How does a small protein grip a surface where oily side chains lie among charges and backbone groups that water already satisfies? That is the problem posed by this site on a ubiquinone-binding protein from a Gammaproteobacteria bacterium.

The target sequence, possibly one domain of the protein: MPQINRSALMPFSQKDIFNLVNDVEAYPDFLPWCSSAKVLEKTCDQVLAKLTLKKVGVSYELVTRNRLSPFNLIDIEFVEGPLQSLKGVWLFTELGDLGCKVEMSLSFELKKRFIDKAMGTLLENAAEDMVSLFSARAASVLTEL

The starting design, a 66-residue minibinder: MKTIRIEDYPDYVVIILEAEDPDEEVDVEILKEVLRYARKNGLFLSGDYDSIPENGKYIIRFKKRR

The two are predicted to dock like this:
Amino acid sequence: MPQINRSALMPFSQKDIFNLVNDVEAYPDFLPWCSSAKVLEKTCDQVLAKLTLKKVGVSYELVTRNRLSPFNLIDIEFVEGPLQSLKGVWLFTELGDLGCKVEMSLSFELKKRFIDKAMGTLLENAAEDMVSLFSARAASVLTEL
Amino acid sequence: MKTIRIEDYPDYVVIILEAEDPDEEVDVEILKEVLRYARKNGLFLSGDYDSIPENGKYIIRFKKRR
């Protein structure tokens, strides 16, 4: 099961980047593969969300539970969708008053009986672009340190 | 950390950090120094930048302020 790892240095505070990533309902505004995002349940340390992911002529619904350790970690757990499993982690490391190191890892497994290669490609491409898309969003909506 | 190299291009600067061990995490103090250098030189991060480890190398791109 391949693991996709991406990281970036961002000239924004750890708290601001964490909050940007945790604002799941804003995802359709800047993630081209995300057509809708709805928070189903939110507590101080968890976010249950339904995401609709779109690729030409096909859409998929994915339900995840994010477990929050503010402001340094978000664990992404698979709940429901066209996958066997999905696991993700966001890590945020404060770099003093200069910025934040942002790391994202994602792995998933397709269902063995009815392999959906289009879903696999969509998720792989999404994971590969995710950190750079969030970096661009941060530059457009946040104040640099 | 084995080496730190800076490559200067017309529109961007690339900083390459090479670790002695491919599995070694980059020291936070080194990252702070990189960001301090960027701030001093009017460089800034943009959405086209990426610092993925590859064979113990971390490649960080900064856009030049214009």
């Amino acid at each position: 099961m391949p693991q996709i790892n991406r990281s970036a240095l961002m000239p924004f505070s750890q708290k601001d980047i964490f909050n940007l990533v945790n604002d799941v309902e804003a995802y359709p505004d800047f993630l081209p593969w995300c057509s809708s995002a709805k928070v189903l349940e939110k507590t101080c340390d968890q976010v249950l969300a339904k995401l609709t992911l779109k690729k030409v002529g096909v859409s998929y619904e994915l339900v995840t539970r994010n477990r929050l350790s503010p402001f340094n970690l978000i664990d992404i757990e698979f709940v429901e969708g066209p996958l066997q499993s999905l696991k993700g982690v966001w890590l945020f490391t404060e770099l003093g008053d200069l910025g934040c190191k942002v790391e994202m890892s994602l792995s998933f497994e397709l269902k063995k009986r009815f392999i959906d290669k289009a879903m696999g490609t969509l998720l792989e491409n999404a994971a590969e672009d995710m950190v750079s898309l969030f970096s661009a969003r941060a530059a457009s909506v946040l104040t640099e340190l | 950390m084995k080496t730190i190299r800076i490559e200067d291009y017309p529109d961007y600067v690339v900083i390459i950090l090479e670790a002695e061990d491919p599995d070694e995490e980059v020291d936070v103090e080194i990252l702070k120094e990189v960001l301090r250098y960027a701030r001093k030189n009017g460089l800034f991060l943009s959405g086209d930048y990426d610092s993925i480890p590859e064979n113990g190398k971390y490649i960080i791109r900064f856009k030049k302020r214009r």

All structures here are modelled, and every outcome comes from comparing predicted interfaces, with nothing measured. Each trial changes the incumbent, meaning the best binder so far.

Q: Binder L35, on the first helix, rests against target L95 and L98. What does L35K do?

A: It is expected to hurt badly, so the starting design remains the incumbent. The variant has no reliable placement on the target. The likely reason is that lysine brings a charge between two leucines, which cannot replace the water it gives up.

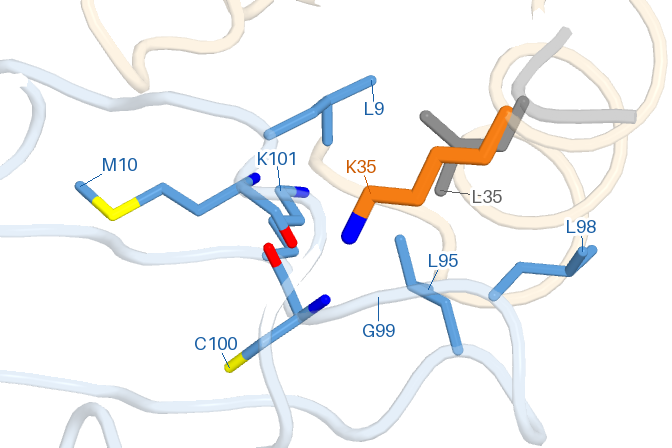
L35K near target L95 and L98, with the old side chain gray, the new one orange and target residues blue. Throughout, dashed lines are the polar contacts of just the one model drawn; the text follows the consensus of the predictions, so the two can differ.

Q: Binder K32 lies against target L95 and L98, binder L45 covers target L9, M10 and P11, and binder R65 grazes target E144. What follows from K32D, L45A and R65L?

A: Together they are expected to hurt, and they are dropped. No dependable complex emerges. Shortening two side chains may uncover nonpolar surface, but no change is tested alone.

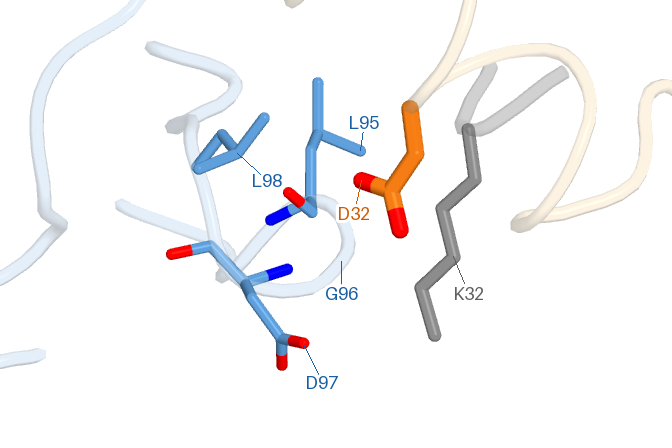
K32D beside target L95, G96, D97 and L98.

Q: What about L45W alone, at the loop position touching target L9, M10 and P11?

A: The predicted effect is neutral, and the incumbent stays. Tryptophan meets the same residues, suggesting that there is room for a larger side chain but little reward for it.

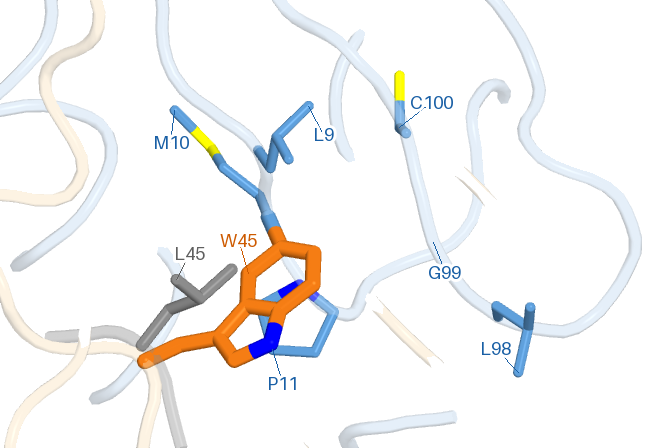
L45W against target L9, M10 and P11.

Q: Binder K32 and L45 touch the target's nonpolar surface, while binder R39 and Y49 hydrogen-bond to the backbone of target L145 and L9, respectively. How do K32M, R39F, L45Y and Y49Q fare?

A: The set is expected to hurt greatly and is discarded. Its position on the target is uncertain. Phenylalanine cannot make arginine's side-chain hydrogen bond, one possible cause among several.

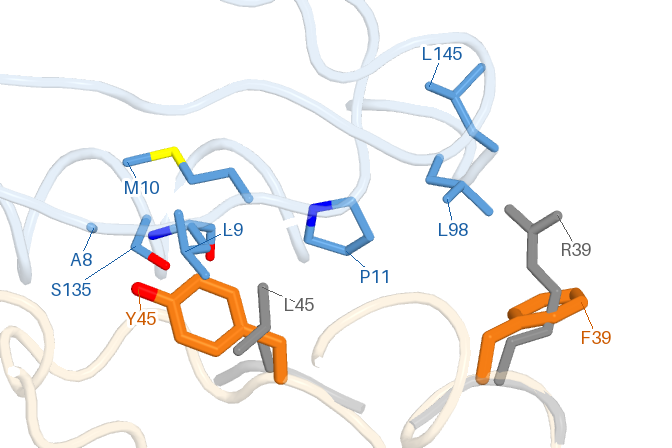
L45Y and R39F with target L9, P11, L98 and L145.

Q: Binder K32 leans from the helix onto target L95 and L98. What happens with K32I?

A: This change is expected to help a great deal, and it makes a new incumbent. Binder I32 touches only target L95, but binder R39 now reaches target L98, and binder R66 forms a salt bridge with target E144. A compact, branched hydrocarbon probably suits this leucine patch better than a flexible, charged chain.

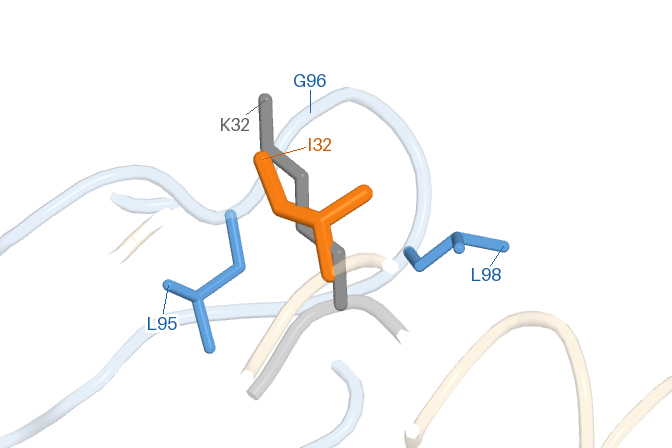
K32I beside target L95, G96 and L98.

Q: Binder A19 and D50 have no lasting target contact, and the backbone of binder S51 hydrogen-bonds to target S7. What comes of the loop changes A19P, D50G and S51P?

A: They are expected to help, and all are carried forward. Binder P51 loses its contact and G50 only brushes target S7, but binder Y49 now pairs backbone to backbone with that serine and touches target K101. Flexible glycine beside rigid proline may reshape the loop to fit the target strand, though the credit belongs to the group.

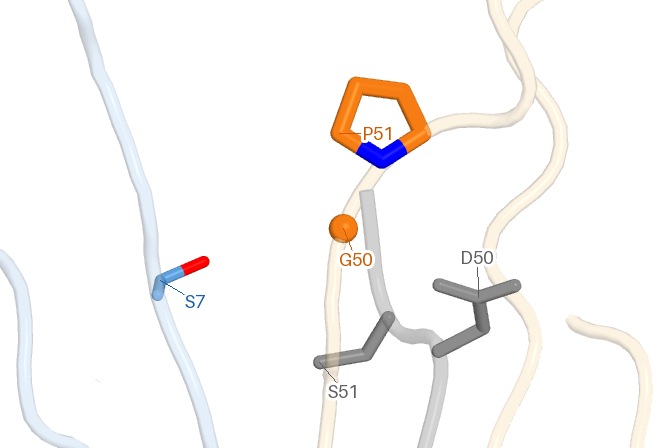
D50G and S51P near target S7.

Q: Binder V28 skims target T93 to L95, binder R39 contacts target L98 and L145, and binder G47 and Y49 pair with the backbone of target L9 and S7. What do V28Q, R39W, G47M and Y49Q do?

A: The combination is expected to hurt severely and is not kept. With no trustworthy complex to inspect, one can only suspect that disturbing the helix and loop together removes too much support.

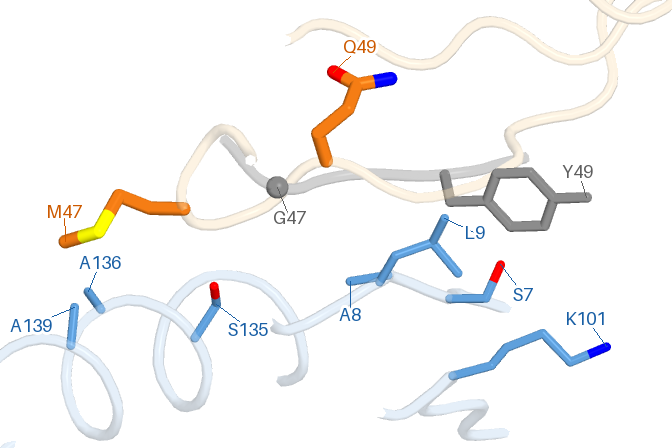
Y49Q and G47M near target S7, A8, L9 and S135.

Q: Binder E25 forms a salt bridge with target K101, close to target E103. Binder L35 sits on target L95 and L98, and binder L45 on target L9 to P11. How does the design take E25W, L35I and L45Y?

A: These are expected to hurt a lot, leaving the incumbent in place. The binder shifts: its W25 finds no stable partner and its Y45 misses target L9, although its I35 keeps both leucine contacts. Since tryptophan is tolerated at 45, bulk there seems an incomplete explanation.

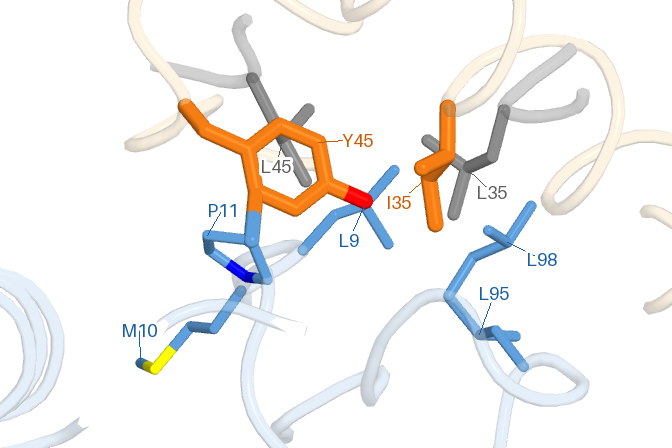
L45Y and L35I with target L9, M10, P11, L95 and L98.

Q: Binder G47 pairs with the backbone of target L9, and binder D48 hydrogen-bonds to target S132. Binder P53 and K57 lack regular contacts. What is the effect of G47T, D48E, P53G and K57L?

A: They are expected to hurt and are set aside. Binder E48 takes over from Y49 in pairing with target S7, while binder T47 loses the bond to target L9. The salt bridge to target K101 also goes. The loop seems to slip into a poorer alignment along the strand.

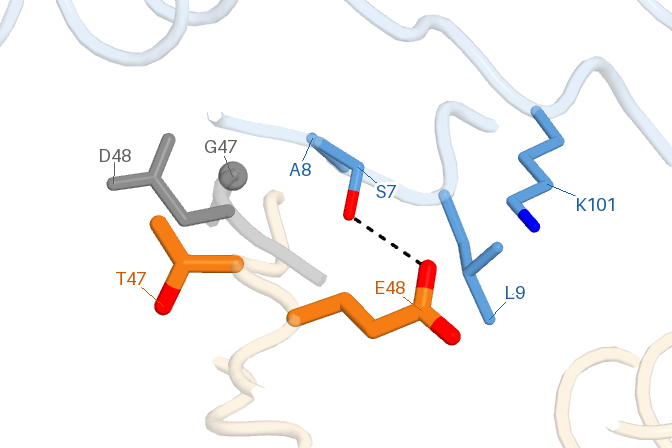
D48E and G47T by target S7, A8, L9 and K101.

Q: Binder V28 lightly touches target T93 to L95, and binder R39 meets target L98 and L145. Binder Y49 contacts target S7 to L9 and K101, and binder R66 pairs with target E144. What about V28F, R39K, Y49A and R66Y?

A: The incumbent stands, as this set is expected to hurt heavily. In a displaced binder, F28 settles on target T93 and L95, but the other changed positions keep faint contacts or none. The added ring apparently cannot repay those losses.

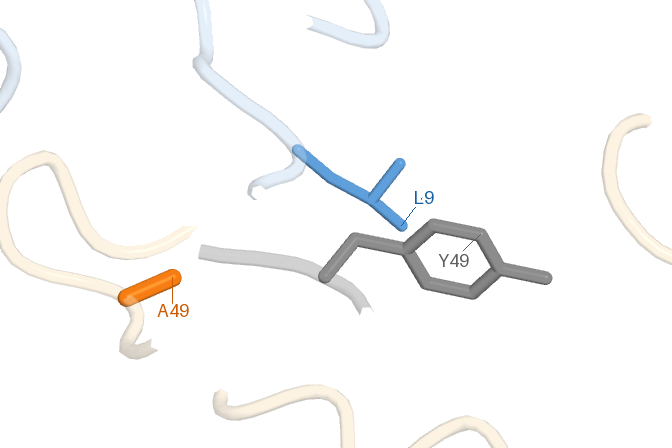
Y49A next to target L9.

Q: Binder L35, R36 and R39 all touch target L98, with the first also meeting target L95 and the last target L145. Where do L35V, R36I and R39Y lead?

A: They are expected to hurt sharply, and none is retained. No convincing placement is found. Greasiness alone seems insufficient: valine has less reach than leucine, and both valine and isoleucine favor helices less than the residues they replace.

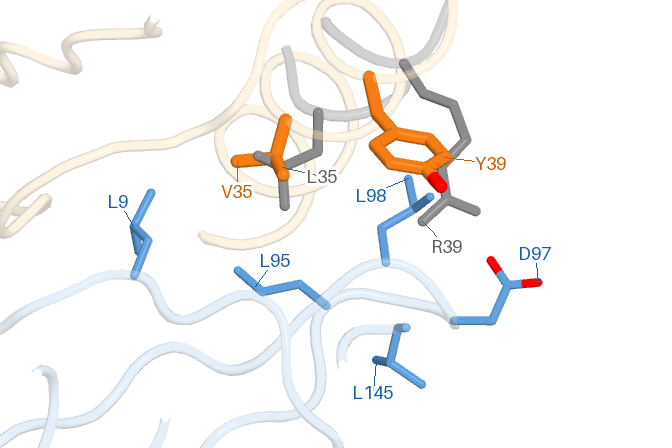
L35V and R39Y near target L95, L98 and L145.

Q: Binder E25 lies near target K101 and E103, binder G47 and D48 bond to target L9 and S132, and binder K57 has no consistent partner. What results from E25R, G47T, D48T and K57F?

A: The set is expected to help, and the variant becomes the incumbent. Binder R25 forms a salt bridge with target E103, despite the like charge of target K101 nearby. Binder T47 hydrogen-bonds to target S135, and the backbone pairing moves: binder T48 takes target L9 and binder G50 takes target S7. Binder F57 makes no lasting contact. The new alignment plausibly matters, but no change is isolated, and G47T also appears in a rejected set.

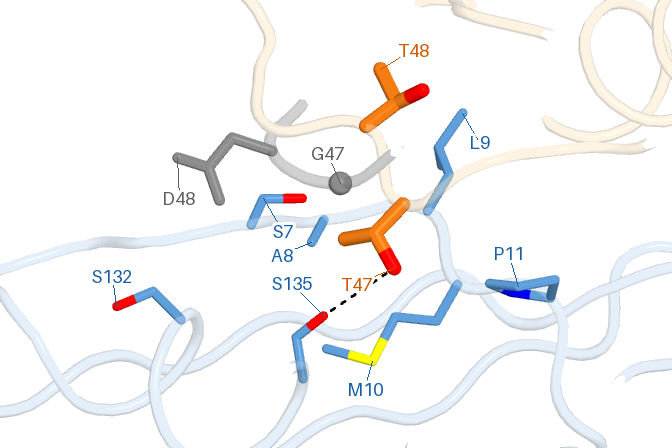
G47T and D48T with target S7, L9, S132 and S135.

Q: Binder I32 rests on target L95, binder T48 and G50 pair with target L9 and S7, and binder P19 has no regular contact. How do P19F, I32K, T48S and G50E turn out?

A: Expected to hurt greatly, they are rejected. The binder moves, and its S48 and E50 lose the backbone pairing. Undoing the helpful change at 32 probably adds to the damage.

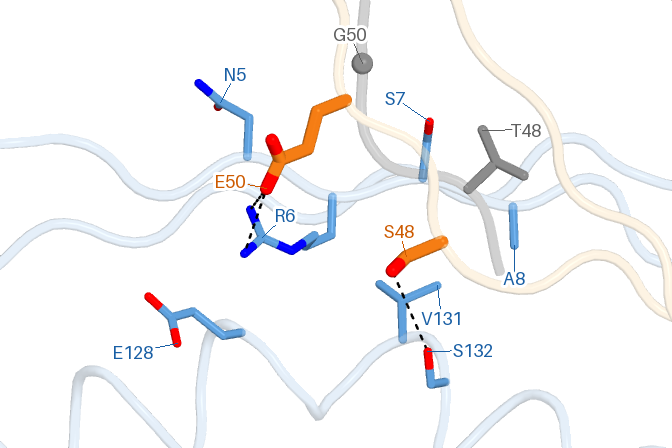
T48S and G50E near target R6, S7, A8 and S132.

Q: Binder R25, I32 and T48 engage target E103, L95 and L9, respectively. What happens under R25E, I32K and T48H?

A: This trio is expected to hurt badly, so the incumbent holds. The binder sits differently, its E25 has no steady partner, and its H48 pairs with target S7 instead of L9. The lost salt bridge, restored lysine and altered alignment could each contribute.

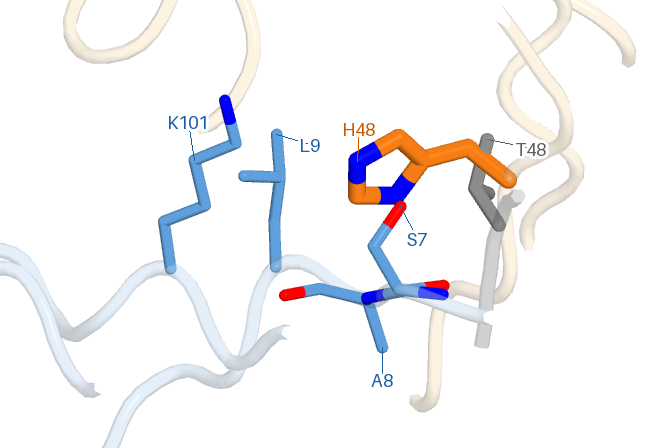
T48H beside target S7, A8, L9 and K101.

Q: Binder V28 touches target T93, binder S46 grazes target L9 and P11, and binder T48 pairs with target L9. What do V28P, S46N and T48I bring?

A: They are expected to hurt severely and go no further. Binder N46 bonds to the backbone of target L9, binder I48 slides to target S7, and the repositioned binder loses its salt bridge to target E103. Isoleucine lacks threonine's hydroxyl and proline can distort a helix, so either might be responsible.

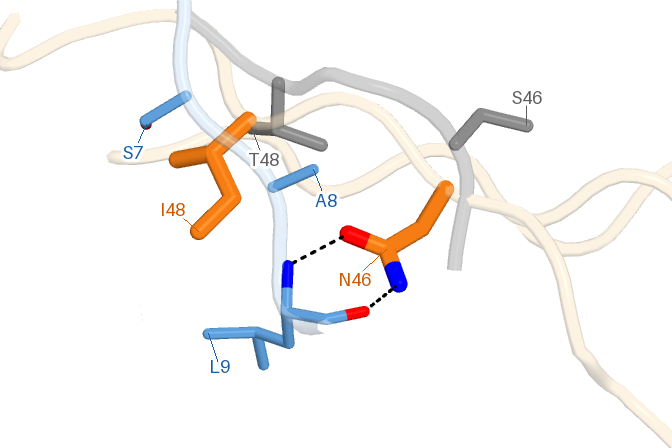
T48I and S46N along target S7, A8 and L9.

Q: Binder I32 meets target L95, binder T47 and G50 bond to target S135 and S7, and binder P51 has no firm contact. What follows from I32K, T47G, G50D and P51S?

A: Restoring these starting residues is expected to hurt a great deal, and the incumbent is unchanged. Binder K32 still touches target L95, and binder D50 keeps a hydrogen bond to target S7. However, the backbone-to-backbone pairing with target S7 and L9 and the bond to target S135 disappear, which likely explains part of the decline.

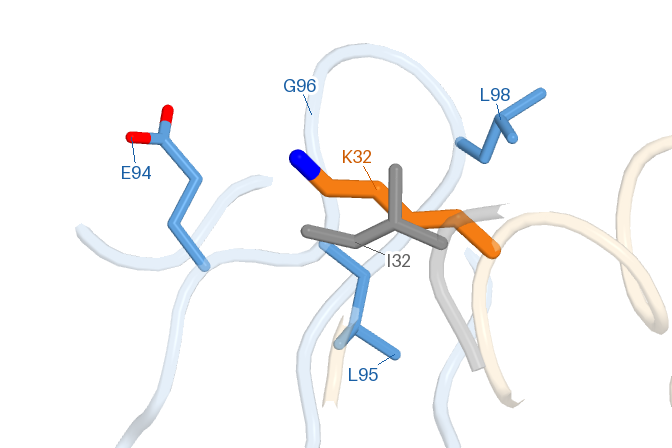
I32K near target E94, L95, G96 and L98.

Q: Binder I32, T48 and G50 contact target L95, L9 and S7, while binder I52 has no persistent partner. How do I32E, T48D, G50E and I52V fare?

A: These changes are expected to hurt heavily and are dropped. Binder E32 gains a hydrogen bond to the backbone of target G96, but the binder shifts, losing its strand pairing and its salt bridge to target E103. The new carboxylates may be costly to draw out of water.

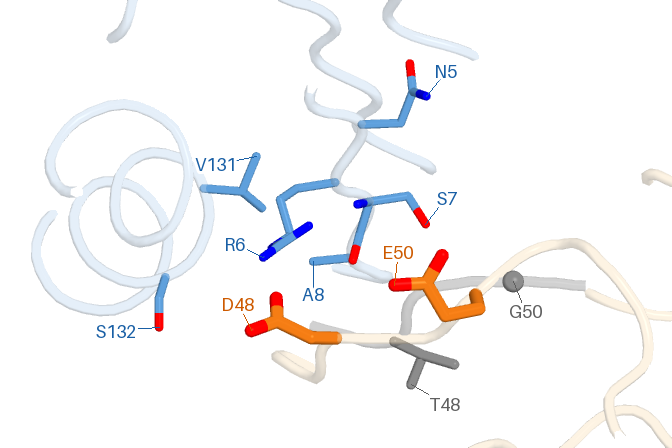
T48D and G50E near target N5, R6, S7, A8 and S132.

The best design overall carries A19P, E25R, K32I, G47T, D48T, D50G, S51P and K57F, and its predicted interface is confidently placed and far better than the starting one.

Its sequence: MKTIRIEDYPDYVVIILEPEDPDERVDVEILIEVLRYARKNGLFLSTTYGPIPENGFYIIRFKKRR

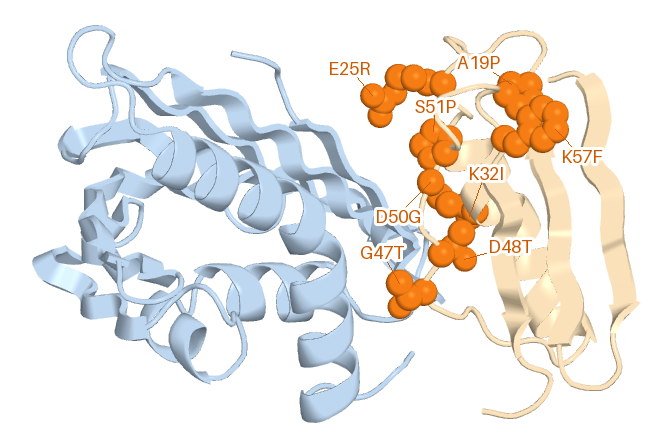
The whole final complex, with the target pale blue, the binder pale orange and side chains that differ from the start as orange spheres.

The predictions favor a binder helix that covers target L95 and L98 with aliphatic side chains: binder L31, I32 and L35, flanked by V28, R36 and R39. The clearest evidence comes from single changes, which favor isoleucine at 32 and leucine at 35 over lysine. Binder position 45 suits a sizeable nonpolar residue over target L9 to P11, with leucine and tryptophan about equal.

They also favor a loop that pairs with the target strand, binder T48 with target L9 and binder G50 with target S7. Around it, binder T47 offers a hydroxyl near target S135, and binder Y49 rests on target A8 and S132. Positive binder residues R25 and K63 meet target E103 and E144. These preferences are less certain, because they come from grouped changes or modelled contacts alone.

The things to avoid, by these predictions, are charge at binder 32 or 35, combinations that give up binder R39, and loop changes that pull binder 48 and 50 out of step with the target's backbone.